# Fitting a helical minibinder to a bacterial cofactor biosynthesis protein

The target was a bacterial protein containing a dinitrogenase iron-molybdenum cofactor biosynthesis domain. Its binding site spanned strands, loops and parts of helices, with hydrophobic side chains lying among charged ones. A 70-residue minibinder met this surface with two helices.

Target sequence: MKVILIGEHDKGLGTPFPASTVSGKRRRTIIADVGLNCALGNAFIFVMGGKTHPNDLTSMTAGFDVVVALGAVAENACIEQGISPTRLPHPAVRGQAQLAALRDGLGALAIRQRGGGQ

Starting binder: SKELREKQEILAALIQQFRNRGKAYRKVAKEAAAGPSKELEQELQQIAQYMVFLPNQIRKKKREIRALQQ

Backbone model:
Amino acid sequence: MKVILIGEHDKGLGTPFPASTVSGKRRRTIIADVGLNCALGNAFIFVMGGKTHPNDLTSMTAGFDVVVALGAVAENACIEQGISPTRLPHPAVRGQAQLAALRDGLGALAIRQRGGGQ
Amino acid sequence: SKELREKQEILAALIQQFRNRGKAYRKVAKEAAAGPSKELEQELQQIAQYMVFLPNQIRKKKREIRALQQ
């Protein structure tokens, strides 16, 4: 079972959810803790002048069994391109209930990936 | 044309992102060589997977630009 997580954007730092940010550190730690094997992508790319442009999410998510949108912006971008993602909270959320939902959602995927895969 | 300029701006951004992802890969690879971990291996795999997507998008955008220039 191939999983991709779609974030909002990377602000040009070279990876989705850069490790130098709170959301990047949380994402990295949670994924490692629950044992999820996944790809990362962003819904938008930064163009010069602070503008954003949507990535081709159809091509980006091709060949993945589960598309997870991390936050409302990523979810809406997927839906606008005809993709029905599983929505989970953005890693930068401050509420403990939202962080728990993120961890529980990713943990459930990791269990499916281990058990459903063989 | 305005459409051509917009596509050229997007192409430039895709190329810059590919360069930035290459830099990120080398940085994480250096960290992994100094201290291997499951987290760093997953990060390398994730960057490499995204870097496969970007060349395809760059080629597609170049084709769109060429079509407008005819």

Every structure and every effect on binding described here was computed, not measured. Each step applied swaps to the best design so far, the incumbent, and was judged against it.

## 1. I10V, A13L, E43V and I47F

Binder Ile10 rested on target His53, and Ala13 on target Ile45 and Val47. The binder's Glu43 paired with target Arg27, while its Ile47 grazed target Thr15. The predicted loss was large, and the variant could not be placed reliably. Leucine may have crowded the alanine's space, but any of the swaps could have been responsible.

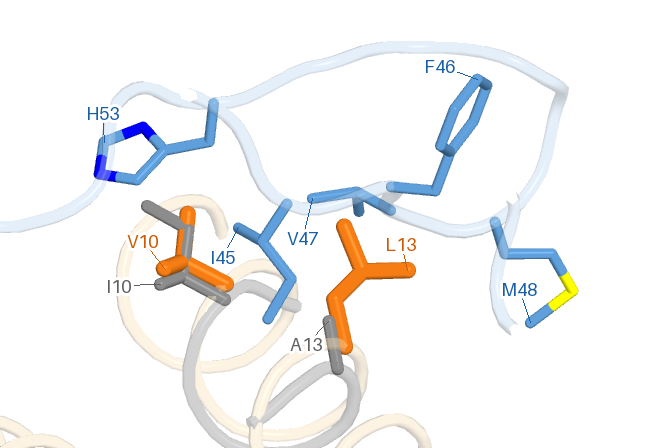
A13L and I10V, overlaid on the earlier pose near target Ile45, Val47 and His53, with old side chains gray, new ones orange and target residues blue. Dashes in these pictures mark polar contacts in a single prediction; the description keeps to bonds found in a majority of the models.

## 2. Q49F

Gln49, on the binder's second helix, lay against target Ala39. This swap brought a predicted gain and became the incumbent. Phenylalanine kept that contact and also reached target Ile4, Met60 and Phe64. Covering this hydrophobic patch probably outweighed the loss of binder Gln46's hydrogen bond to the target Cys38 backbone.

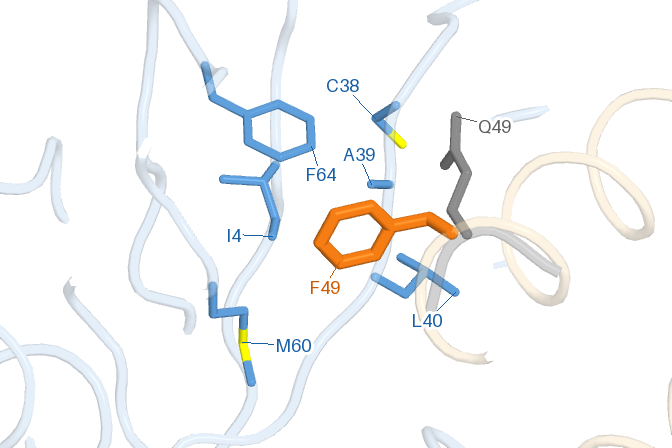
Q49F among target Ile4, Ala39, Met60 and Phe64.

## 3. R21Q, A24L, F49W and F53V

Binder Arg21 lay along target Thr15 and Pro16, and binder Ala24 brushed Thr15. The binder's Phe49 covered the hydrophobic patch, and its Phe53 met target Ser59 and Met60. Predicted binding held level, so the incumbent stayed. Gln21 hydrogen-bonded to target Gly14 and Thr15, and Leu24 leaned on the latter, but binder positions 49, 50 and 53 all lost target Met60. These effects may have cancelled.

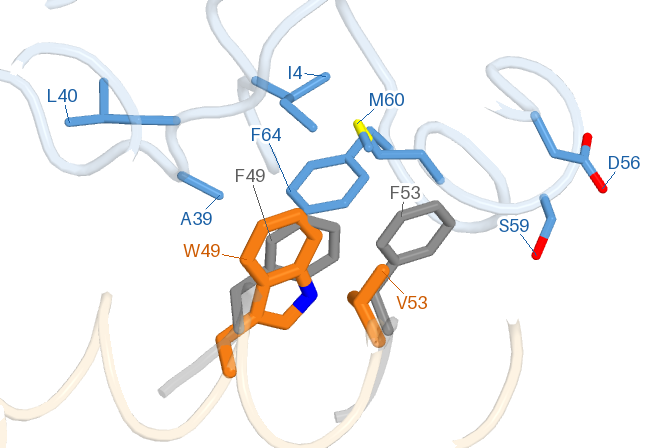
F49W and F53V near target Ile4, Ala39, Met60 and Phe64.

## 4. I10T, E43Y, Y50K and F53L

Binder Ile10 contacted target His53, and binder Glu43 now paired with target Arg28. The binder's Tyr50 touched target Gly41, Asn55 and Met60, beside Phe53 on target Ser59 and Met60. A large predicted loss followed, with no dependable pose. Removing two neighbouring rings and a salt bridge together plausibly cost too much.

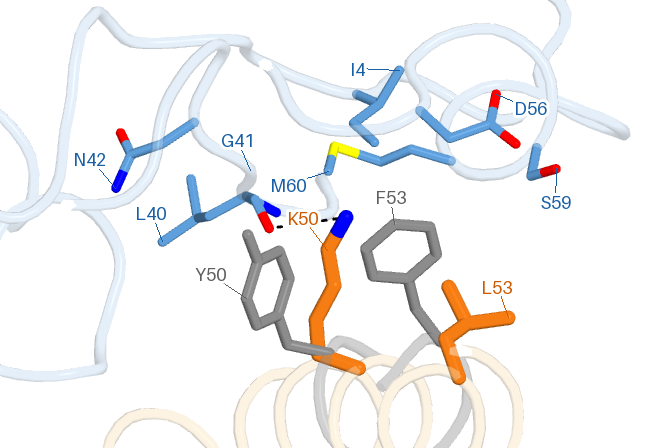
Y50K and F53L by target Gly41, Ser59 and Met60.

## 5. E39L

Binder Glu39 sat against Ala32 in a target helix. The swap made no appreciable predicted difference and was not kept. Leucine lay against target Arg28 instead, apparently trading one contact for a comparable one.

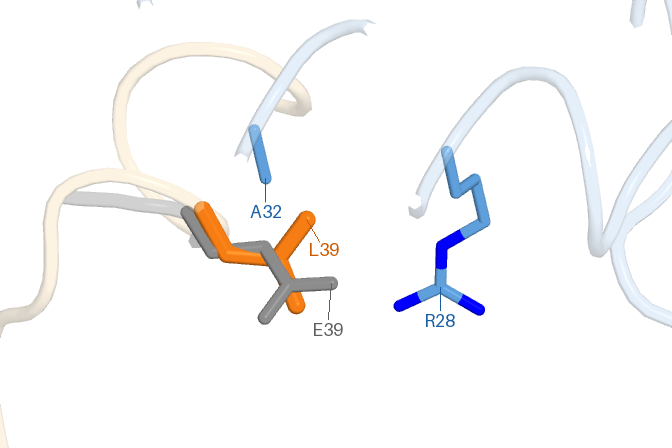
E39L beside target Arg28 and Ala32.

## 6. E9R

Glu9, on the binder's first helix, formed a salt bridge with target Lys51. Reversing its charge left the prediction essentially unchanged, and the incumbent stood. Arginine only skimmed target Val47, while binder Gln46 regained its backbone bond to target Cys38. The bridge seemed dispensable, as exposed ion pairs often are.

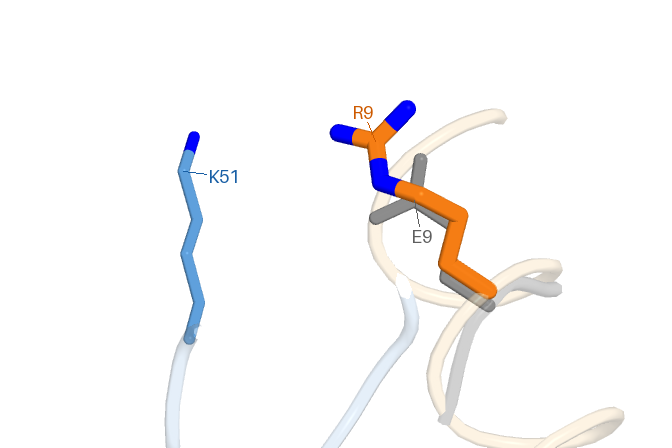
E9R near target Lys51.

## 7. Q17D and E39Q

Binder Gln17 lay on target Ile45, and binder Glu39 on target Ala32. Together the swaps gave a predicted gain, and both were carried forward. Asp17 kept the Ile45 contact but approached the like charge of target Asp10, and Gln39 just reached target Arg28. Binder Gln46 recovered its bond to target Cys38, but it had also done so in step 6 without net benefit. The contacts did not explain the improvement.

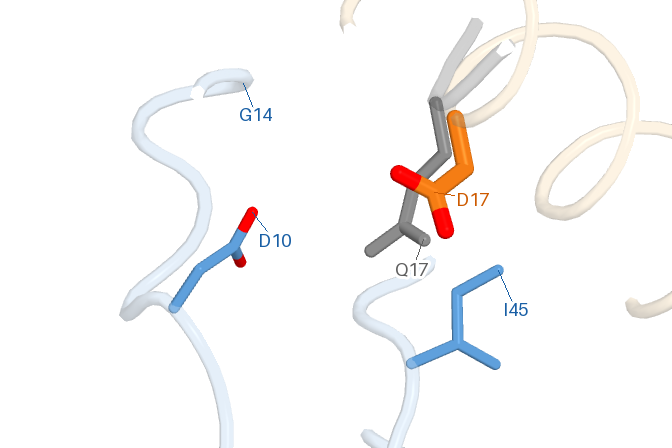
Q17D with target Asp10, Gly14 and Ile45.

## 8. E43K and I47V

Binder Glu43 was bridged to target Arg28, while binder Ile47 had no lasting contact. The pair produced a predicted loss and was dropped. Neither new residue held the target, and binder Glu9, Gln42 and Gln46 lost polar contacts. Lysine facing arginine was the likeliest cause, though it was not tested alone.

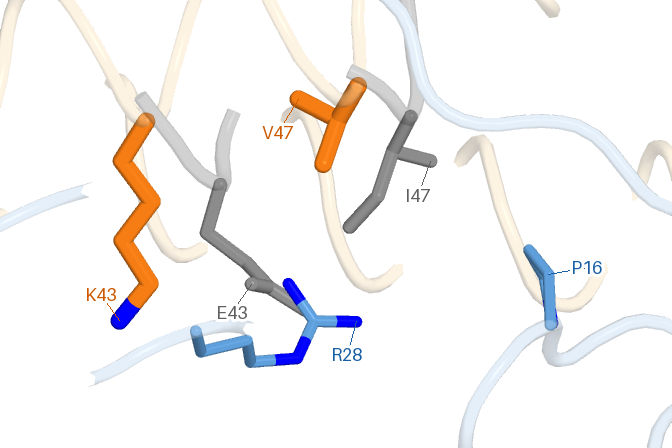
E43K and I47V near target Pro16 and Arg28.

## 9. A13W and F53E

Binder Ala13 fitted against target Ile45 and Val47, and binder Phe53 against target Ser59 and Met60. The outcome was a large predicted loss, without a trustworthy pose. Tryptophan may have been too bulky against the strand, and glutamate would have brought charge to a methionine surface. Either could have sufficed.

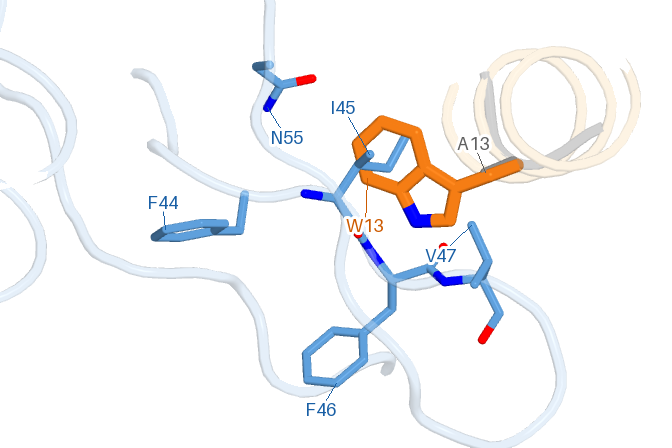
A13W overlaid on the earlier pose, by target Ile45, Phe46 and Val47.

## 10. Q46L and I47V

Binder Gln46 bonded to the target Cys38 backbone and lay on target Leu40, while binder Ile47 made no persistent contact. The incumbent remained, as this variant showed a predicted loss. Leu46 touched both of those target residues but could not hydrogen-bond through its side chain, and Val47 grazed target Thr15. Binder Gln42 and Tyr50 also lost hydrogen bonds. Position 46 may need a polar tip, although I47V, shared with step 8, remained a suspect.

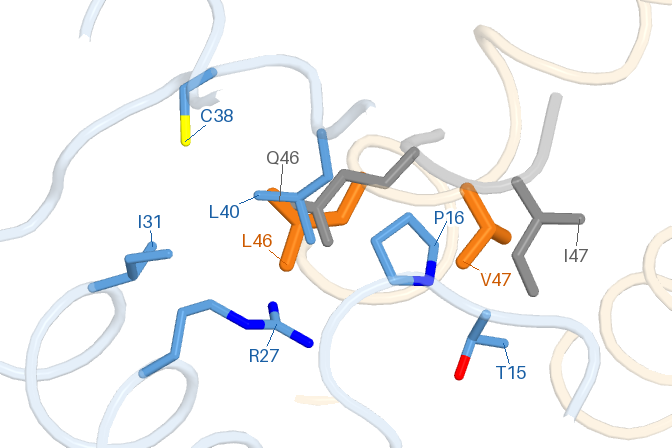
Q46L and I47V near target Thr15, Cys38 and Leu40.

## 11. N20P, Q42F, E43K and K60Q

Binder Asn20 brushed target Gly14, and binder Gln42 bonded to the target Leu36 backbone. The binder's Glu43 and Lys60 paired with target Arg28 and Asp56, respectively. These swaps led to a large predicted loss. Phe42 found target Ala32, but both salt bridges vanished, and the first helix lost contact with target Ile45 and Lys51. Proline may have distorted that helix, compounding the charge changes.

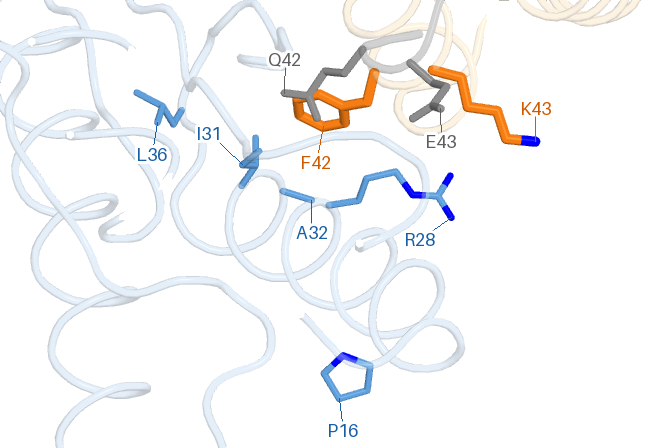
Q42F and E43K near target Arg28, Ala32 and Leu36.

## 12. R21Q

Binder Arg21 rested on Pro16 in a target loop. The predicted effect was neutral, and the swap was not adopted at this step. Glutamine bonded to the target Gly14 backbone, while binder Tyr50 gained target Pro16 and lost its bond to target Asn55. It looked like an even exchange.

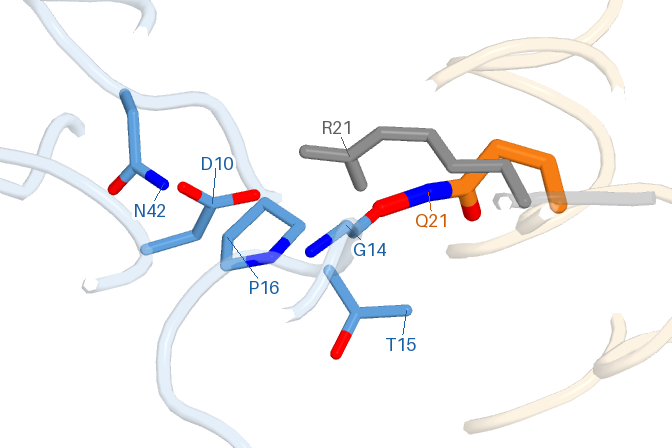
R21Q beside target Gly14, Thr15 and Pro16.

## 13. K23R

Binder Lys23 had no regular partner on the target. Predicted binding hardly moved, and the incumbent was retained. Arginine kept the charge and likewise found no partner, which probably left the interface undisturbed.

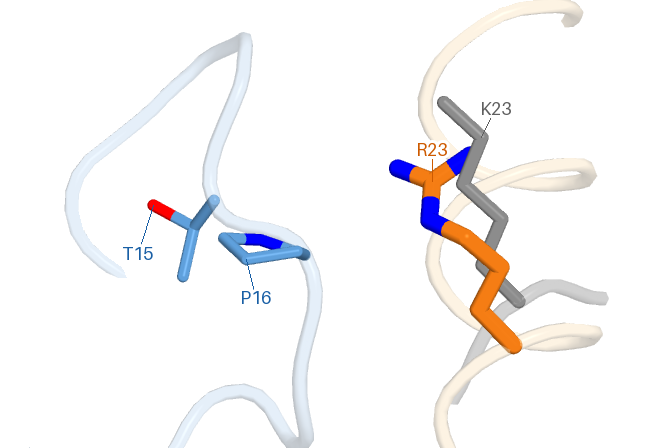
K23R with target Thr15 and Pro16.

## 14. Q16R, R21Q, Q42L and E43D

Binder Gln16 made no stable contact, and binder Arg21 lay on target Pro16. The binder's Gln42 bonded to the target Leu36 backbone, and its Glu43 paired with target Arg28. A predicted gain made this variant the incumbent.

Arg16 reached the backbone of target Phe46, and Gln21 bonded to target Gly14 and Thr15. Leu42 settled on target Ala32, while Asp43 preserved the salt bridge. These contacts apparently outweighed those lost by binder Asp17, Gln46 and Tyr50. R21Q alone had been neutral, so the benefit probably needed at least one other swap.

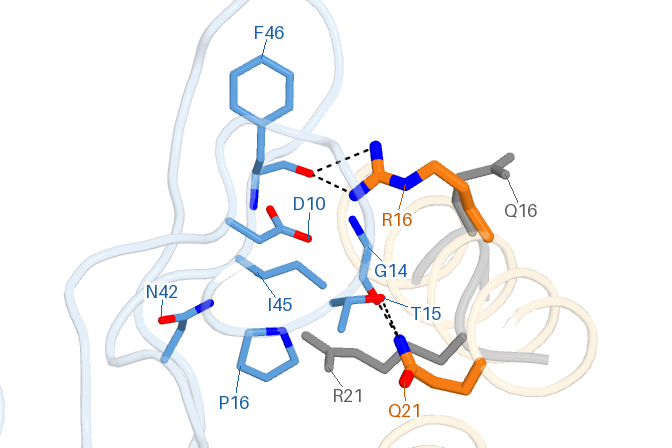
R21Q and Q16R near target Gly14, Thr15 and Phe46.

## 15. R26E and Q45A

Binder Arg26 had no consistent contact, and binder Gln45 only skimmed target Asn37. Neither a gain nor a loss was predicted, and the swaps were set aside. The new residues did not engage the target, suggesting that both positions were peripheral.

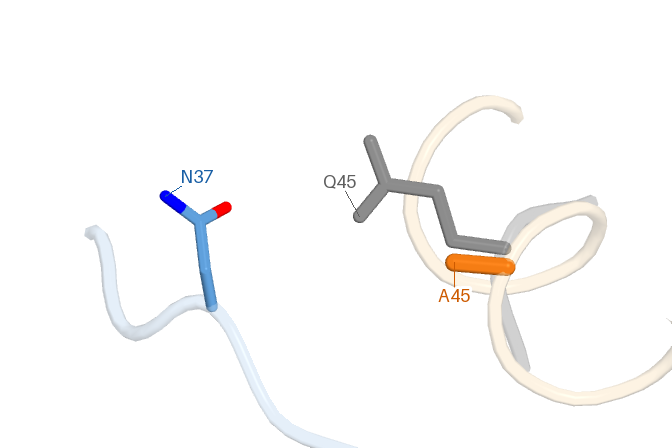
Q45A near target Asn37.

## 16. L40E and F49I

Binder Leu40 grazed target Arg28, while binder Phe49 contacted target Ile4, Ala39, Met60 and Phe64. Here the predicted loss was large. Glu40 found no partner, and Ile49 retained only target Ala39 and Phe64. The shorter, branched side chain probably left the patch underfilled, consistent with step 2, though L40E may have contributed.

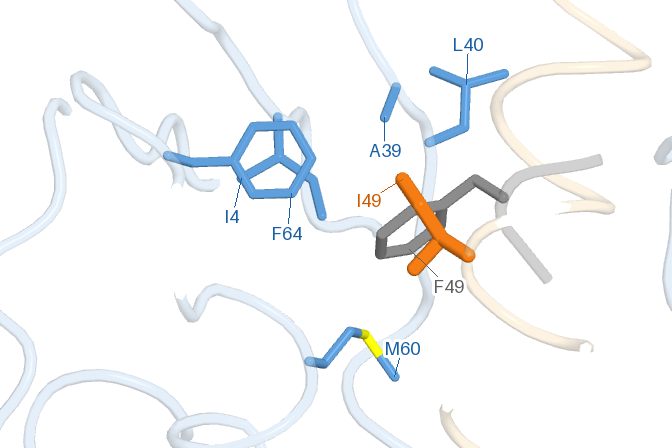
F49I among target Ile4, Ala39, Met60 and Phe64.

## 17. M51K

Binder Met51 made no sustained contact with the target. Replacing it caused a predicted loss, so the incumbent stood. Lysine made no contact either, and binder Gln21 lost its backbone bond to target Gly14. Direct contacts offered no explanation, but methionine may have supported the packing between the binder's helices.

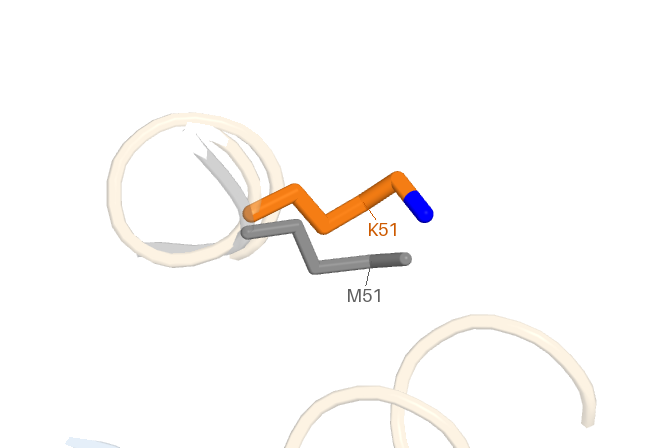
M51K, with no target residue close enough to be drawn.

## What the target wants from a binder

The best design came from step 14 and carried Q16R, Q17D, R21Q, E39Q, Q42L, E43D and Q49F. Its interface was modelled with confidence, and it showed a large predicted gain over the start.

Final binder: SKELREKQEILAALIRDFRNQGKAYRKVAKEAAAGPSKQLELDLQQIAFYMVFLPNQIRKKKREIRALQQ

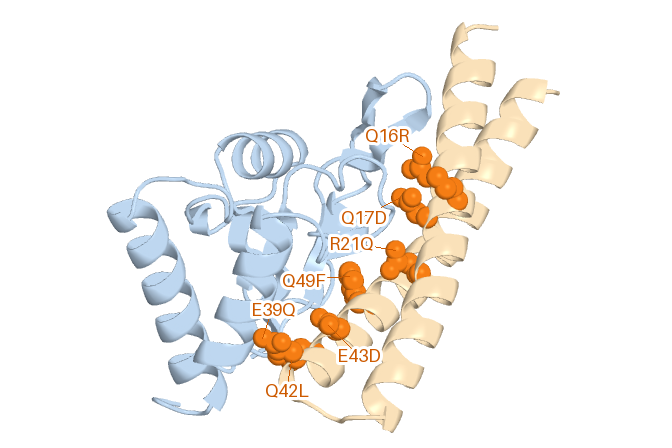
The final complex, with the target pale blue, the binder pale orange and side chains that differ from the start as orange spheres.

The predictions favored an aromatic ring at binder position 49, covering target Ile4, Ala39, Met60 and Phe64. Phenylalanine there was the only swap to give a predicted gain alone. Binder Tyr50 and Phe53 extended this surface around target Met60, although Val53 was tolerated in one combination. On the first helix, the favored designs kept a small Ala13 against target Ile45 and Val47, flanked by hydrophobic Ile10 and Leu14.

Around this core, and on evidence from combined swaps, the predictions favored an acid at binder position 43 facing target Arg28, a polar Gln46 and a leucine at 42 against target Ala32. The best design also had hydrogen-bond donors at 16 and 21 reaching target backbone, and Lys60 paired with target Asp56.

The predictions argued against lysine at binder position 51. Less certainly, because other swaps came with them, they disfavored bulk at 13, proline at 20, lysine at 43, valine at 47, isoleucine at 49 and charge at 50 or 53.